# Tuning a minibinder against a Bacillaceae HD/PDEase domain-containing protein

The surface this 92-residue minibinder covers is a patch of helices on an HD/PDEase domain-containing protein from Bacillaceae, where charged side chains lie among exposed hydrophobic ones. All structures and outcomes here are a model's predictions, plausible but untested by experiment.

Target sequence: MWMISEAKRFAEFAHRGQVRKLSGVPYFVHVENTATILLKAGASEELVAAGYLHDIVEDTDTKLDDIKEKFGSAVAALVAFNTEDKTKSWEERKQATIDHAASASLEEKMLLAADKLDNLKSIDHEIIKYGDQVWQHFSRGKEQQAWYYSQVVQQLYANLKPEEVPTYFYSLQRLQKRLFSETIK

Starting binder: GEVDIREVVELFARIVAENPGNEFAIERRSKERLREEYPDLLDEEGVEDLAAILLDVEDAKVLLGKYNTPEEFLERVRARWRVFLRRKARRR

Co-folded model of the target and the binder:
């Protein structure tokens, strides 16, 4: 358990002062929730650590080489998988994720799915207060978000047998359908 | 006239207890019971959405340790159900 507790401590320090855009709570809550979902799904110690660290290169001064040195190449590879190229447009970054998700390993799919499940649960939580105004906090509107999440959910099942699918993938799909199929007509 | 959400949550808790760890059976049985218990108050959209809300709140409890008291669970389901009802009323 040393790897998980170290990843948690390292992520909490690196994300200090950062907040989530919708709720304003510390950003660390997102990575902790992601890691918790993975832990409860029976993920390896390395995958749970990657859950804590998955945004650290993207959102802090931490470099991928720092992760590799401290946590090993397996954790670093998982963090790299989740790291977007910020020189690209929103559409390009999301399409790249969709494209890579289809052929991703089970562990990569598990990390992506846990990350997206927490993102949607956060949005669902804020809908009580803001209603459809939650979508104003994103650079793209509800329709583009619906496209992205629908495509990610679809690709998560690619190349997996039903018995290989972690239970929380179905939780993600159910939430995605509820959040995006309830449109005012 | 309105669906009693406390009754719904209590019914759901029994279904979960009867089907431990079986998300698909819990969902199917919840929809069946909602149709049986509230045929004049819930249409199919209402059955589908209320069942999904129950499962999504249960999911947060199981995966993230939230809504662990019965009253917290009930309040969360009520809050999400009110959002659904407001949206449905605006479409009529």
């Amino acid at each position: 358990m040393w790897m998980i507790s170290e990843a948690k401590r390292f992520a909490e320090f690196a994300h200090r002062g950062q907040v989530r855009k919708l709720s304003g709570v510390p950003y660390f809550v997102h990575v902790e929730n992601t890691a918790t979902i993975l832990l409860k799904a029976g993920a390896s110690e390395e995958l749970v650590a990657a859950g804590y660290l998955h945004d650290i290169v993207e959102d802090t001064d931490t470099k991928l080489d720092d992760i590799k040195e401290k946590f090993g190449s397996a954790v670093a590879a998982l963090v790299a998988f989740n790291t977007e190229d910020k020189t690209k447009s929103w559409e390009e970054r999301k399409q790249a994720t969709i494209d890579h998700a289809a052929s991703a390993s089970l562990e990569e799919k598990m990390l992506l799915a846990a990350d997206k499940l927490d993102n949607l649960k956060s949005i669902d939580h804020e809908i009580i207060k803001y209603g459809d105004q939650v979508w104003q906090h994103f650079s793209r509107g509800k329709e583009q978000q619906a496209w992205y999440y629908s495509q990610v959910v679809q690709q998560l099942y690619a190349n997996l047998k039903p018995e290989e699918v972690p239970t929380y993938f179905y939780s993600l799909q159910r939430l995605q359908k509820r959040l995006f199929s309830e449109t005012i007509k | 006239g309105e669906v009693d959400i406390r009754e719904v949550v209590e019914l759901f808790a029994r279904i979960v207890a009867e089907n431990p760890g079986n998300e698909f059976a819990i969902e199917r049985r919840s929809k069946e019971r909602l149709r049986e218990e509230y045929p004049d108050l819930l249409d199919e959209e209402g059955v589908e959405d209320l069942a999904a809300i129950l499962l999504d709140v249960e999911d947060a409890k199981v995966l993230l340790g939230k809504y662990n008291t019965p009253e917290e669970f009930l309040e969360r389901v009520r809050a999400r159900w009110r959002v659904f009802l407001r949206r449905k009323a605006r479409r009529r």

Binder helix 3 runs past the target's Lys121, Arg174 and Arg178. Helix 2 meets target Tyr170 and Arg174, while helix 4 covers target Asp124, His125 and Ile128. Each variant is made from, and compared with, the baseline, meaning the best design so far.

## Charged contacts on helices 4 and 3

The thing to know about R80K is that it greatly strengthens the predicted interaction. On binder helix 4, Arg80 forms a salt bridge with target Asp124 and rests against it and Ile128. Lysine gives up the packing but keeps the bridge, and still sits near the like-charged target Arg178, so the contacts don't explain the gain. R80K joins the baseline.

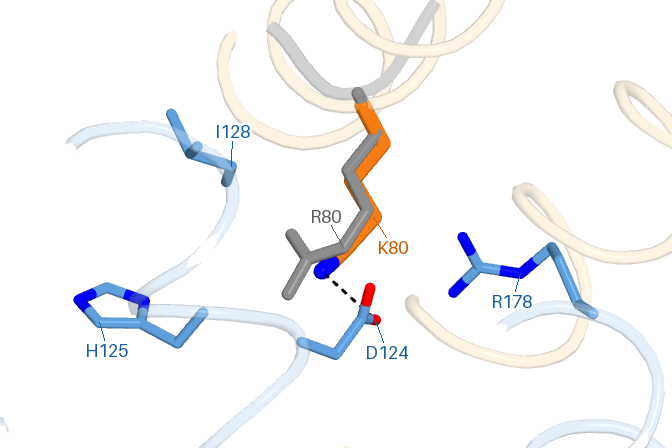
R80K, with the old side chain gray, the new one orange, and target Asp124, His125, Ile128 and Arg178 blue. These views use one predicted model apiece and draw its polar contacts as dashes; the text counts only contacts that most of the models share.

By the model's reckoning, the D59S variant is a much weaker binder than the baseline. Asp59, on binder helix 3, hydrogen-bonds to target Ser171, whereas serine bonds to target Lys121. Binder Glu23 also gains contact with target Thr167. Neither seems to make up for removing a negative charge from this basic patch.

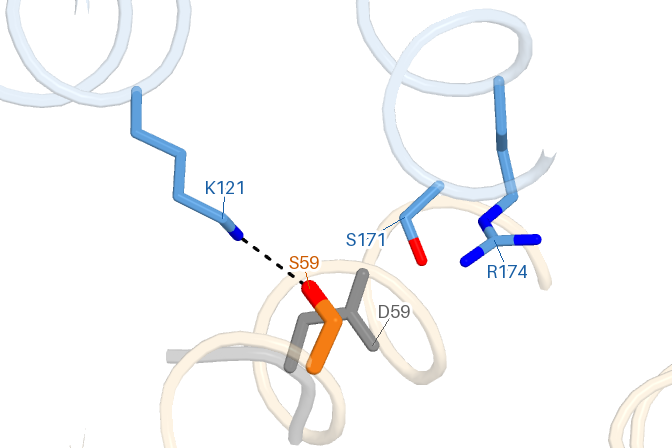
D59S with target Lys121, Ser171 and Arg174.

## Around the target's Arg174

The computed effect of E23P on binding is strongly unfavorable. Glu23 reaches from binder helix 2 to form a salt bridge with target Arg174. Proline removes that charge and may distort the helix, though the model cannot place this variant reliably.

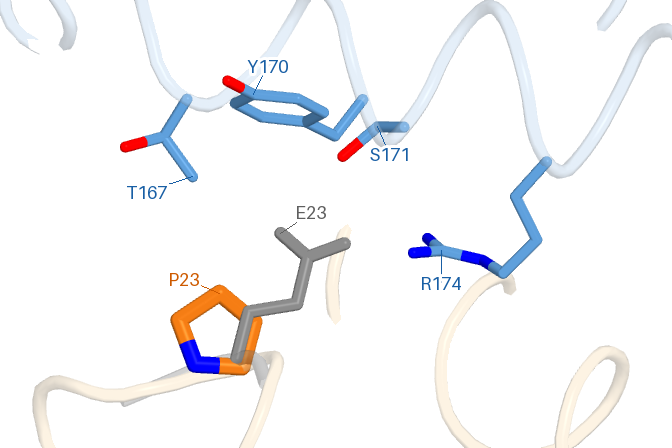
E23P laid onto the baseline pose, with target Thr167, Tyr170, Ser171 and Arg174.

L55F is predicted to weaken the interaction. Leu55, on binder helix 3, lies against target Arg174 and makes a backbone hydrogen bond to it. Phenylalanine keeps only the packing, and that arginine also loses its contact with binder Ala52 and its salt bridge with binder Asp56. The ring probably nudges it out of place.

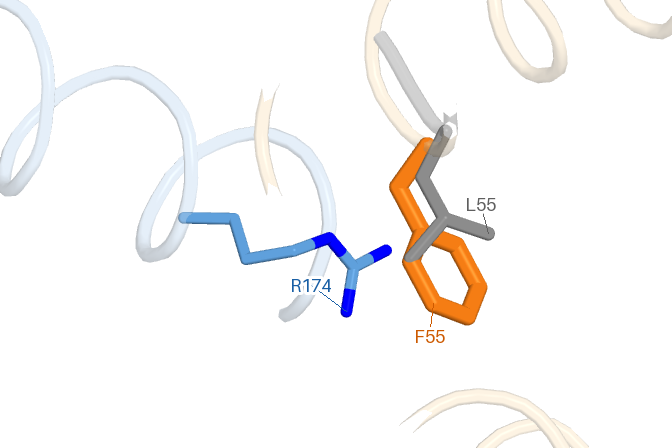
L55F beside target Arg174.

The model rates E23L a far weaker binder than the baseline. Leucine suits a helix but cannot replace binder Glu23's salt bridge to target Arg174, and no dependable pose emerges. That suggests proline's trouble goes beyond backbone distortion.

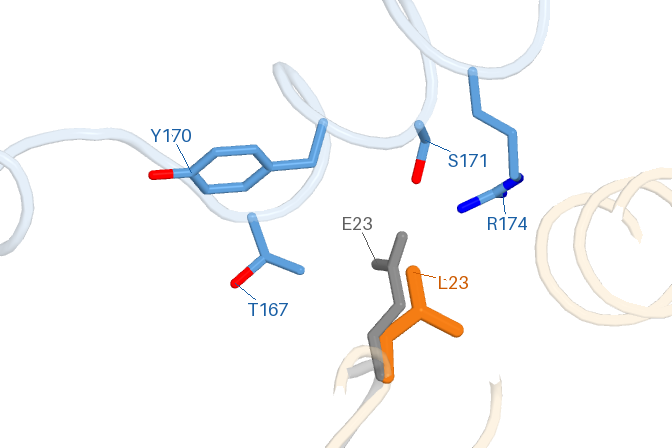
E23L overlaid on the baseline pose, with target Thr167, Tyr170, Ser171 and Arg174.

For L55K, the expected effect on binding is very unfavorable. Where binder Leu55 cushions target Arg174, lysine would bring one positive charge up to another. Repulsion is a reasonable guess, but the variant's placement is too uncertain to show it.

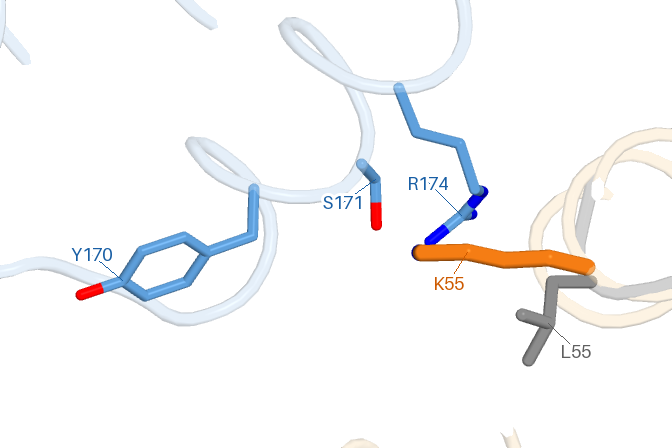
L55K laid onto the baseline pose, with target Tyr170, Ser171 and Arg174.

The thing to know about D56L is that it sharply weakens the modelled interaction. Asp56, on binder helix 3, forms salt bridges with target Arg174 and Arg178 and touches Leu175. Leucine lies against Arg174 and Leu175 and removes an awkward pairing with the target's acidic Asp124, but the lost bridges apparently matter much more. Binder Asp49 also loses target Arg178, and binder Arg91 its bridge to target Glu182.

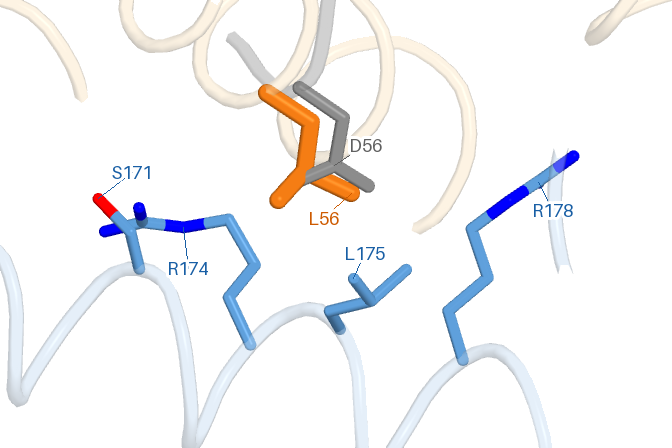
D56L with target Ser171, Arg174, Leu175 and Arg178.

As modelled, D59N binds far more weakly than the baseline. Asparagine is close in shape to binder Asp59 and could in principle keep its hydrogen bond to target Ser171, yet the model finds no convincing pose. As with serine, the missing charge is the likely cause.

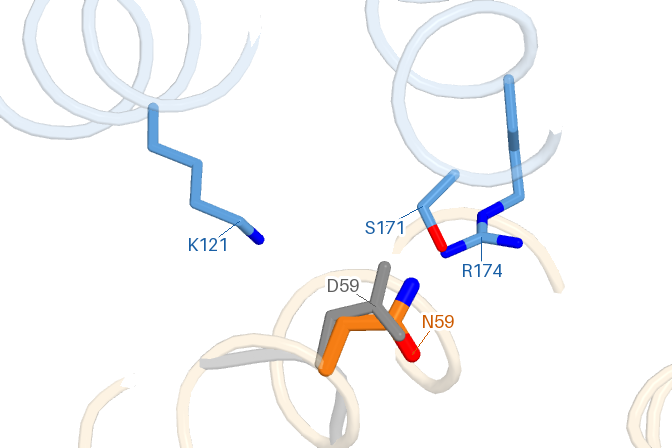
D59N superposed on the baseline pose, with target Lys121, Ser171 and Arg174.

## The flanks of the target's arginine pair

The predicted effect of I53W is heavily unfavorable. Ile53, on binder helix 3, leans on target Arg178. Tryptophan may be too bulky for that spot, although without a trustworthy pose this remains an inference.

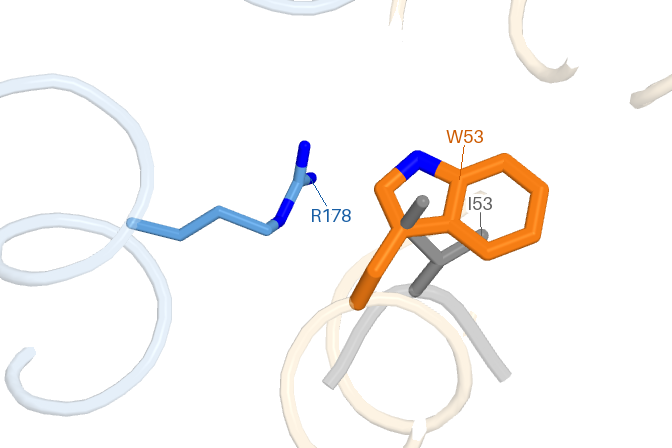
I53W laid onto the baseline pose, with target Arg178.

E23V greatly weakens the computed interaction. The salt bridge to target Arg174 goes and the binder shifts, putting its Val23 against target Phe10 and Phe13. Binder Leu55 loses its backbone hydrogen bond to target Arg174, while binder Leu64 and Arg91 part from target Ile37 and Glu182, respectively. The new hydrophobic contact looks like poor compensation.

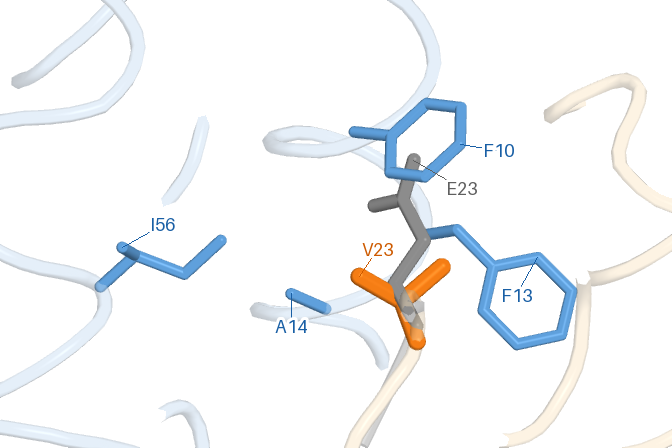
E23V, with the old binder laid onto the new pose, and target Phe10, Phe13, Ala14 and Ile56.

By the model's reckoning, A52Q is a much weaker binder than the baseline. Ala52, on binder helix 3, tucks against target Arg174 and Arg178. Glutamine touches only Arg174, which loses its hydrogen bond to the backbone of binder Leu55. There seems to be little room for a longer side chain.

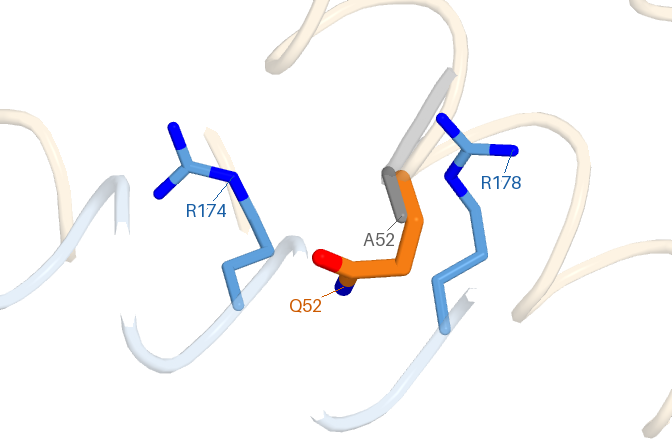
A52Q with target Arg174 and Arg178.

D59V has a strongly unfavorable effect on predicted binding. Valine offers neither the charge of binder Asp59 nor its hydrogen bond to target Ser171, and the variant cannot be placed with confidence. Serine, asparagine and valine are all neutral, which points again to the carboxylate.

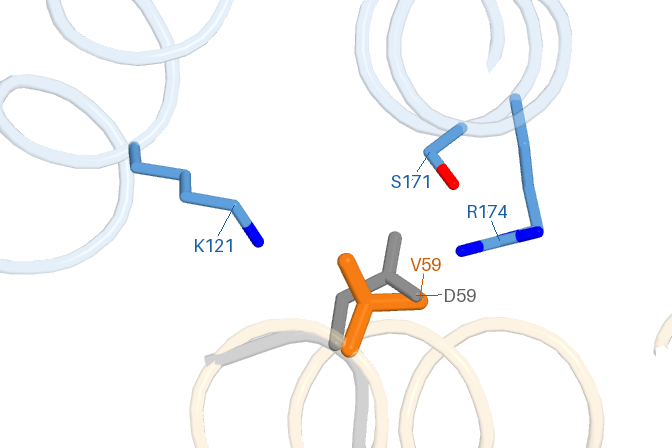
D59V overlaid on the baseline pose, with target Lys121, Ser171 and Arg174.

## Facing the target's Asp124 and Lys121

The thing to know about K80E is that it is expected to weaken the interaction severely. Binder Lys80 pairs with target Asp124 while tolerating target Arg178; glutamate does the reverse and also touches target Ile128. Binder Arg76 picks up a bridge to Asp124, but binder Asp49 and Leu64 lose contact with target Arg178 and Thr36, respectively. Salt bridges are apparently not interchangeable here, perhaps because Arg178 already has binder Asp56 as a partner.

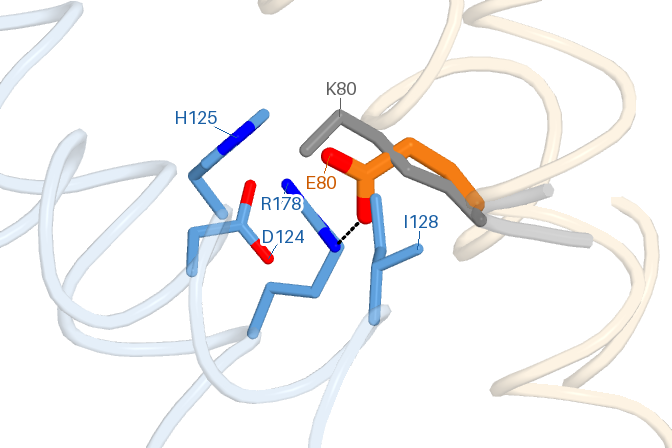
K80E with target Asp124, His125, Ile128 and Arg178.

The model makes A60D a stronger binder than the baseline. Ala60, on binder helix 3, only grazes target Lys121, while aspartate forms a salt bridge with it. This probably outweighs the loss of the bridge between binder Arg91 and target Glu182, near the chain ends. A60D joins R80K in the baseline.

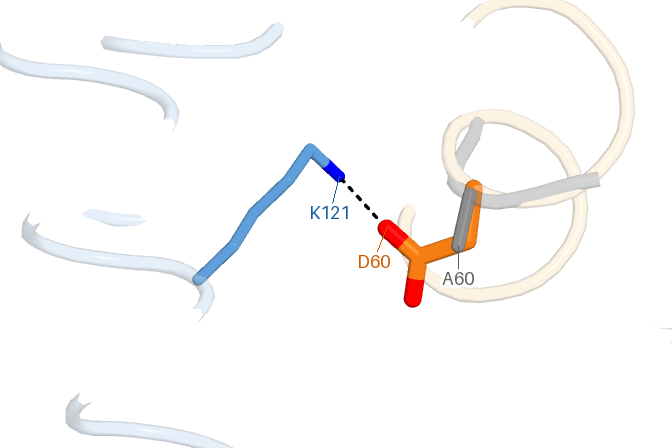
A60D beside target Lys121.

## Helix 2 and the length of helix 3

The computed effect of E23M on binding is roughly null. Methionine gives up the salt bridge to target Arg174 and just brushes Thr167. Binder Asp59 also loses the bridge to target Lys121 that it has in this baseline. The contacts don't explain why methionine is tolerated when proline, leucine and valine are not, and only methionine is tried alongside A60D. Charge at binder position 23 is evidently not always required, but Glu23 stays.

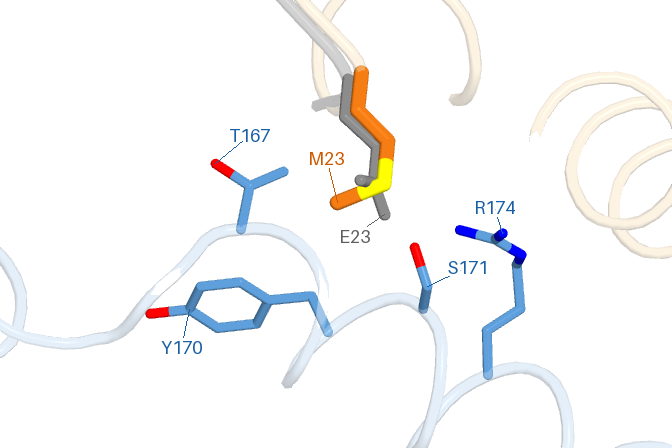
E23M with target Thr167, Tyr170, Ser171 and Arg174.

L64Y leaves the predicted interaction about where it is. Leu64, on binder helix 3, covers target Asn33, Thr36 and Ile37; tyrosine drops Thr36 and hydrogen-bonds to target Asp118. Gains elsewhere, including binder Leu63 against target Leu117, may be offset as binder Leu55 loses its backbone bond to target Arg174 and binder Arg76 leaves target Ile128. The baseline keeps leucine.

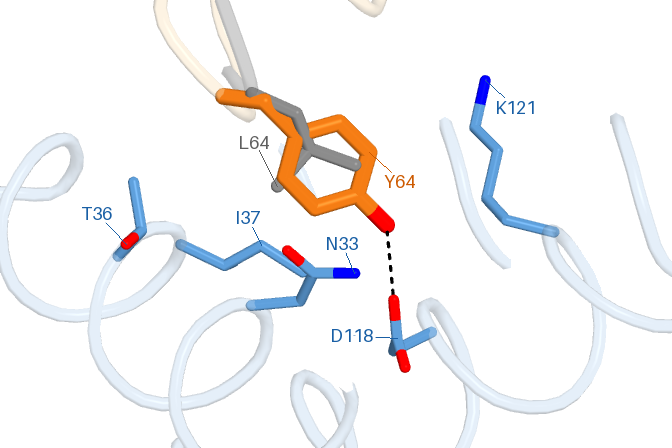
L64Y with target Asn33, Thr36, Ile37, Asp118 and Lys121.

By the model's reckoning, D49T is about as good a binder as the baseline. Asp49, on binder helix 3, touches target Arg178 without a salt bridge. Threonine hardly reaches it, while binder Arg91 regains its bridge to target Glu182. The contact looks peripheral, and the change is not kept.

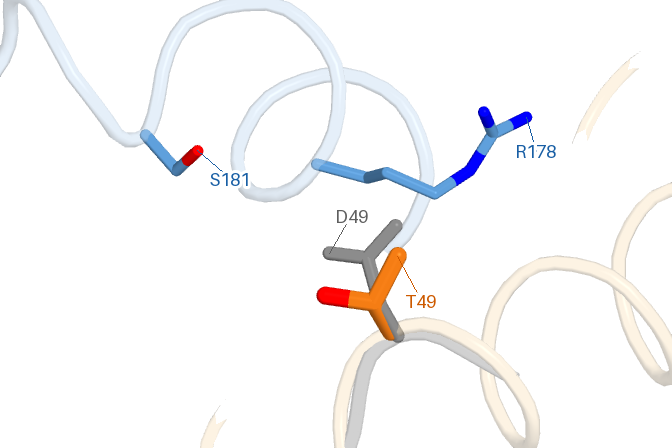
D49T with target Arg178 and Ser181.

For L55S, the expected effect on binding is essentially nil. Serine still sits against target Arg174, though the backbone hydrogen bond goes. That bond therefore seems dispensable, and the trouble with phenylalanine and lysine is more likely bulk and charge, although those variants lack A60D. Binder Leu55 stays.

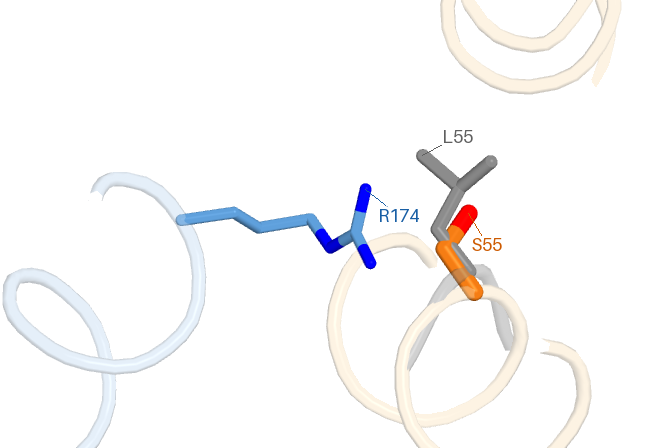
L55S beside target Arg174.

## The whole interface

The best design carries R80K and A60D, and is predicted to bind far better than the start.

Final sequence: GEVDIREVVELFARIVAENPGNEFAIERRSKERLREEYPDLLDEEGVEDLAAILLDVEDDKVLLGKYNTPEEFLERVRAKWRVFLRRKARRR

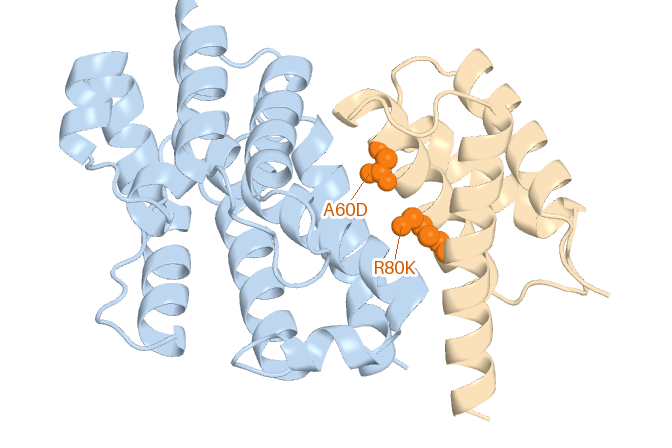
The final complex, with the target pale blue, the binder pale orange, and the R80K and A60D side chains as orange spheres.

The predictions favor an acidic face on binder helix 3: Asp56 for target Arg174 and Arg178, Asp59 for target Ser171 and Lys121, and Asp60 for that same lysine. Opposite target Asp124, they favor a positive residue at binder position 80, with lysine well ahead of arginine. Binder position 23 suits glutamate, or methionine at least alongside A60D.

Around the target's arginines, the model prefers modest, uncharged binder side chains: Ala52, Ile53, and leucine or serine at 55. Binder position 49 accepts aspartate or threonine, and 64 leucine or tyrosine. The predictions argue against neutralizing binder position 56 or 59, reversing the charge at 80, adding bulk at 52, 53 or 55, placing lysine at 55, and using proline, leucine or valine at 23.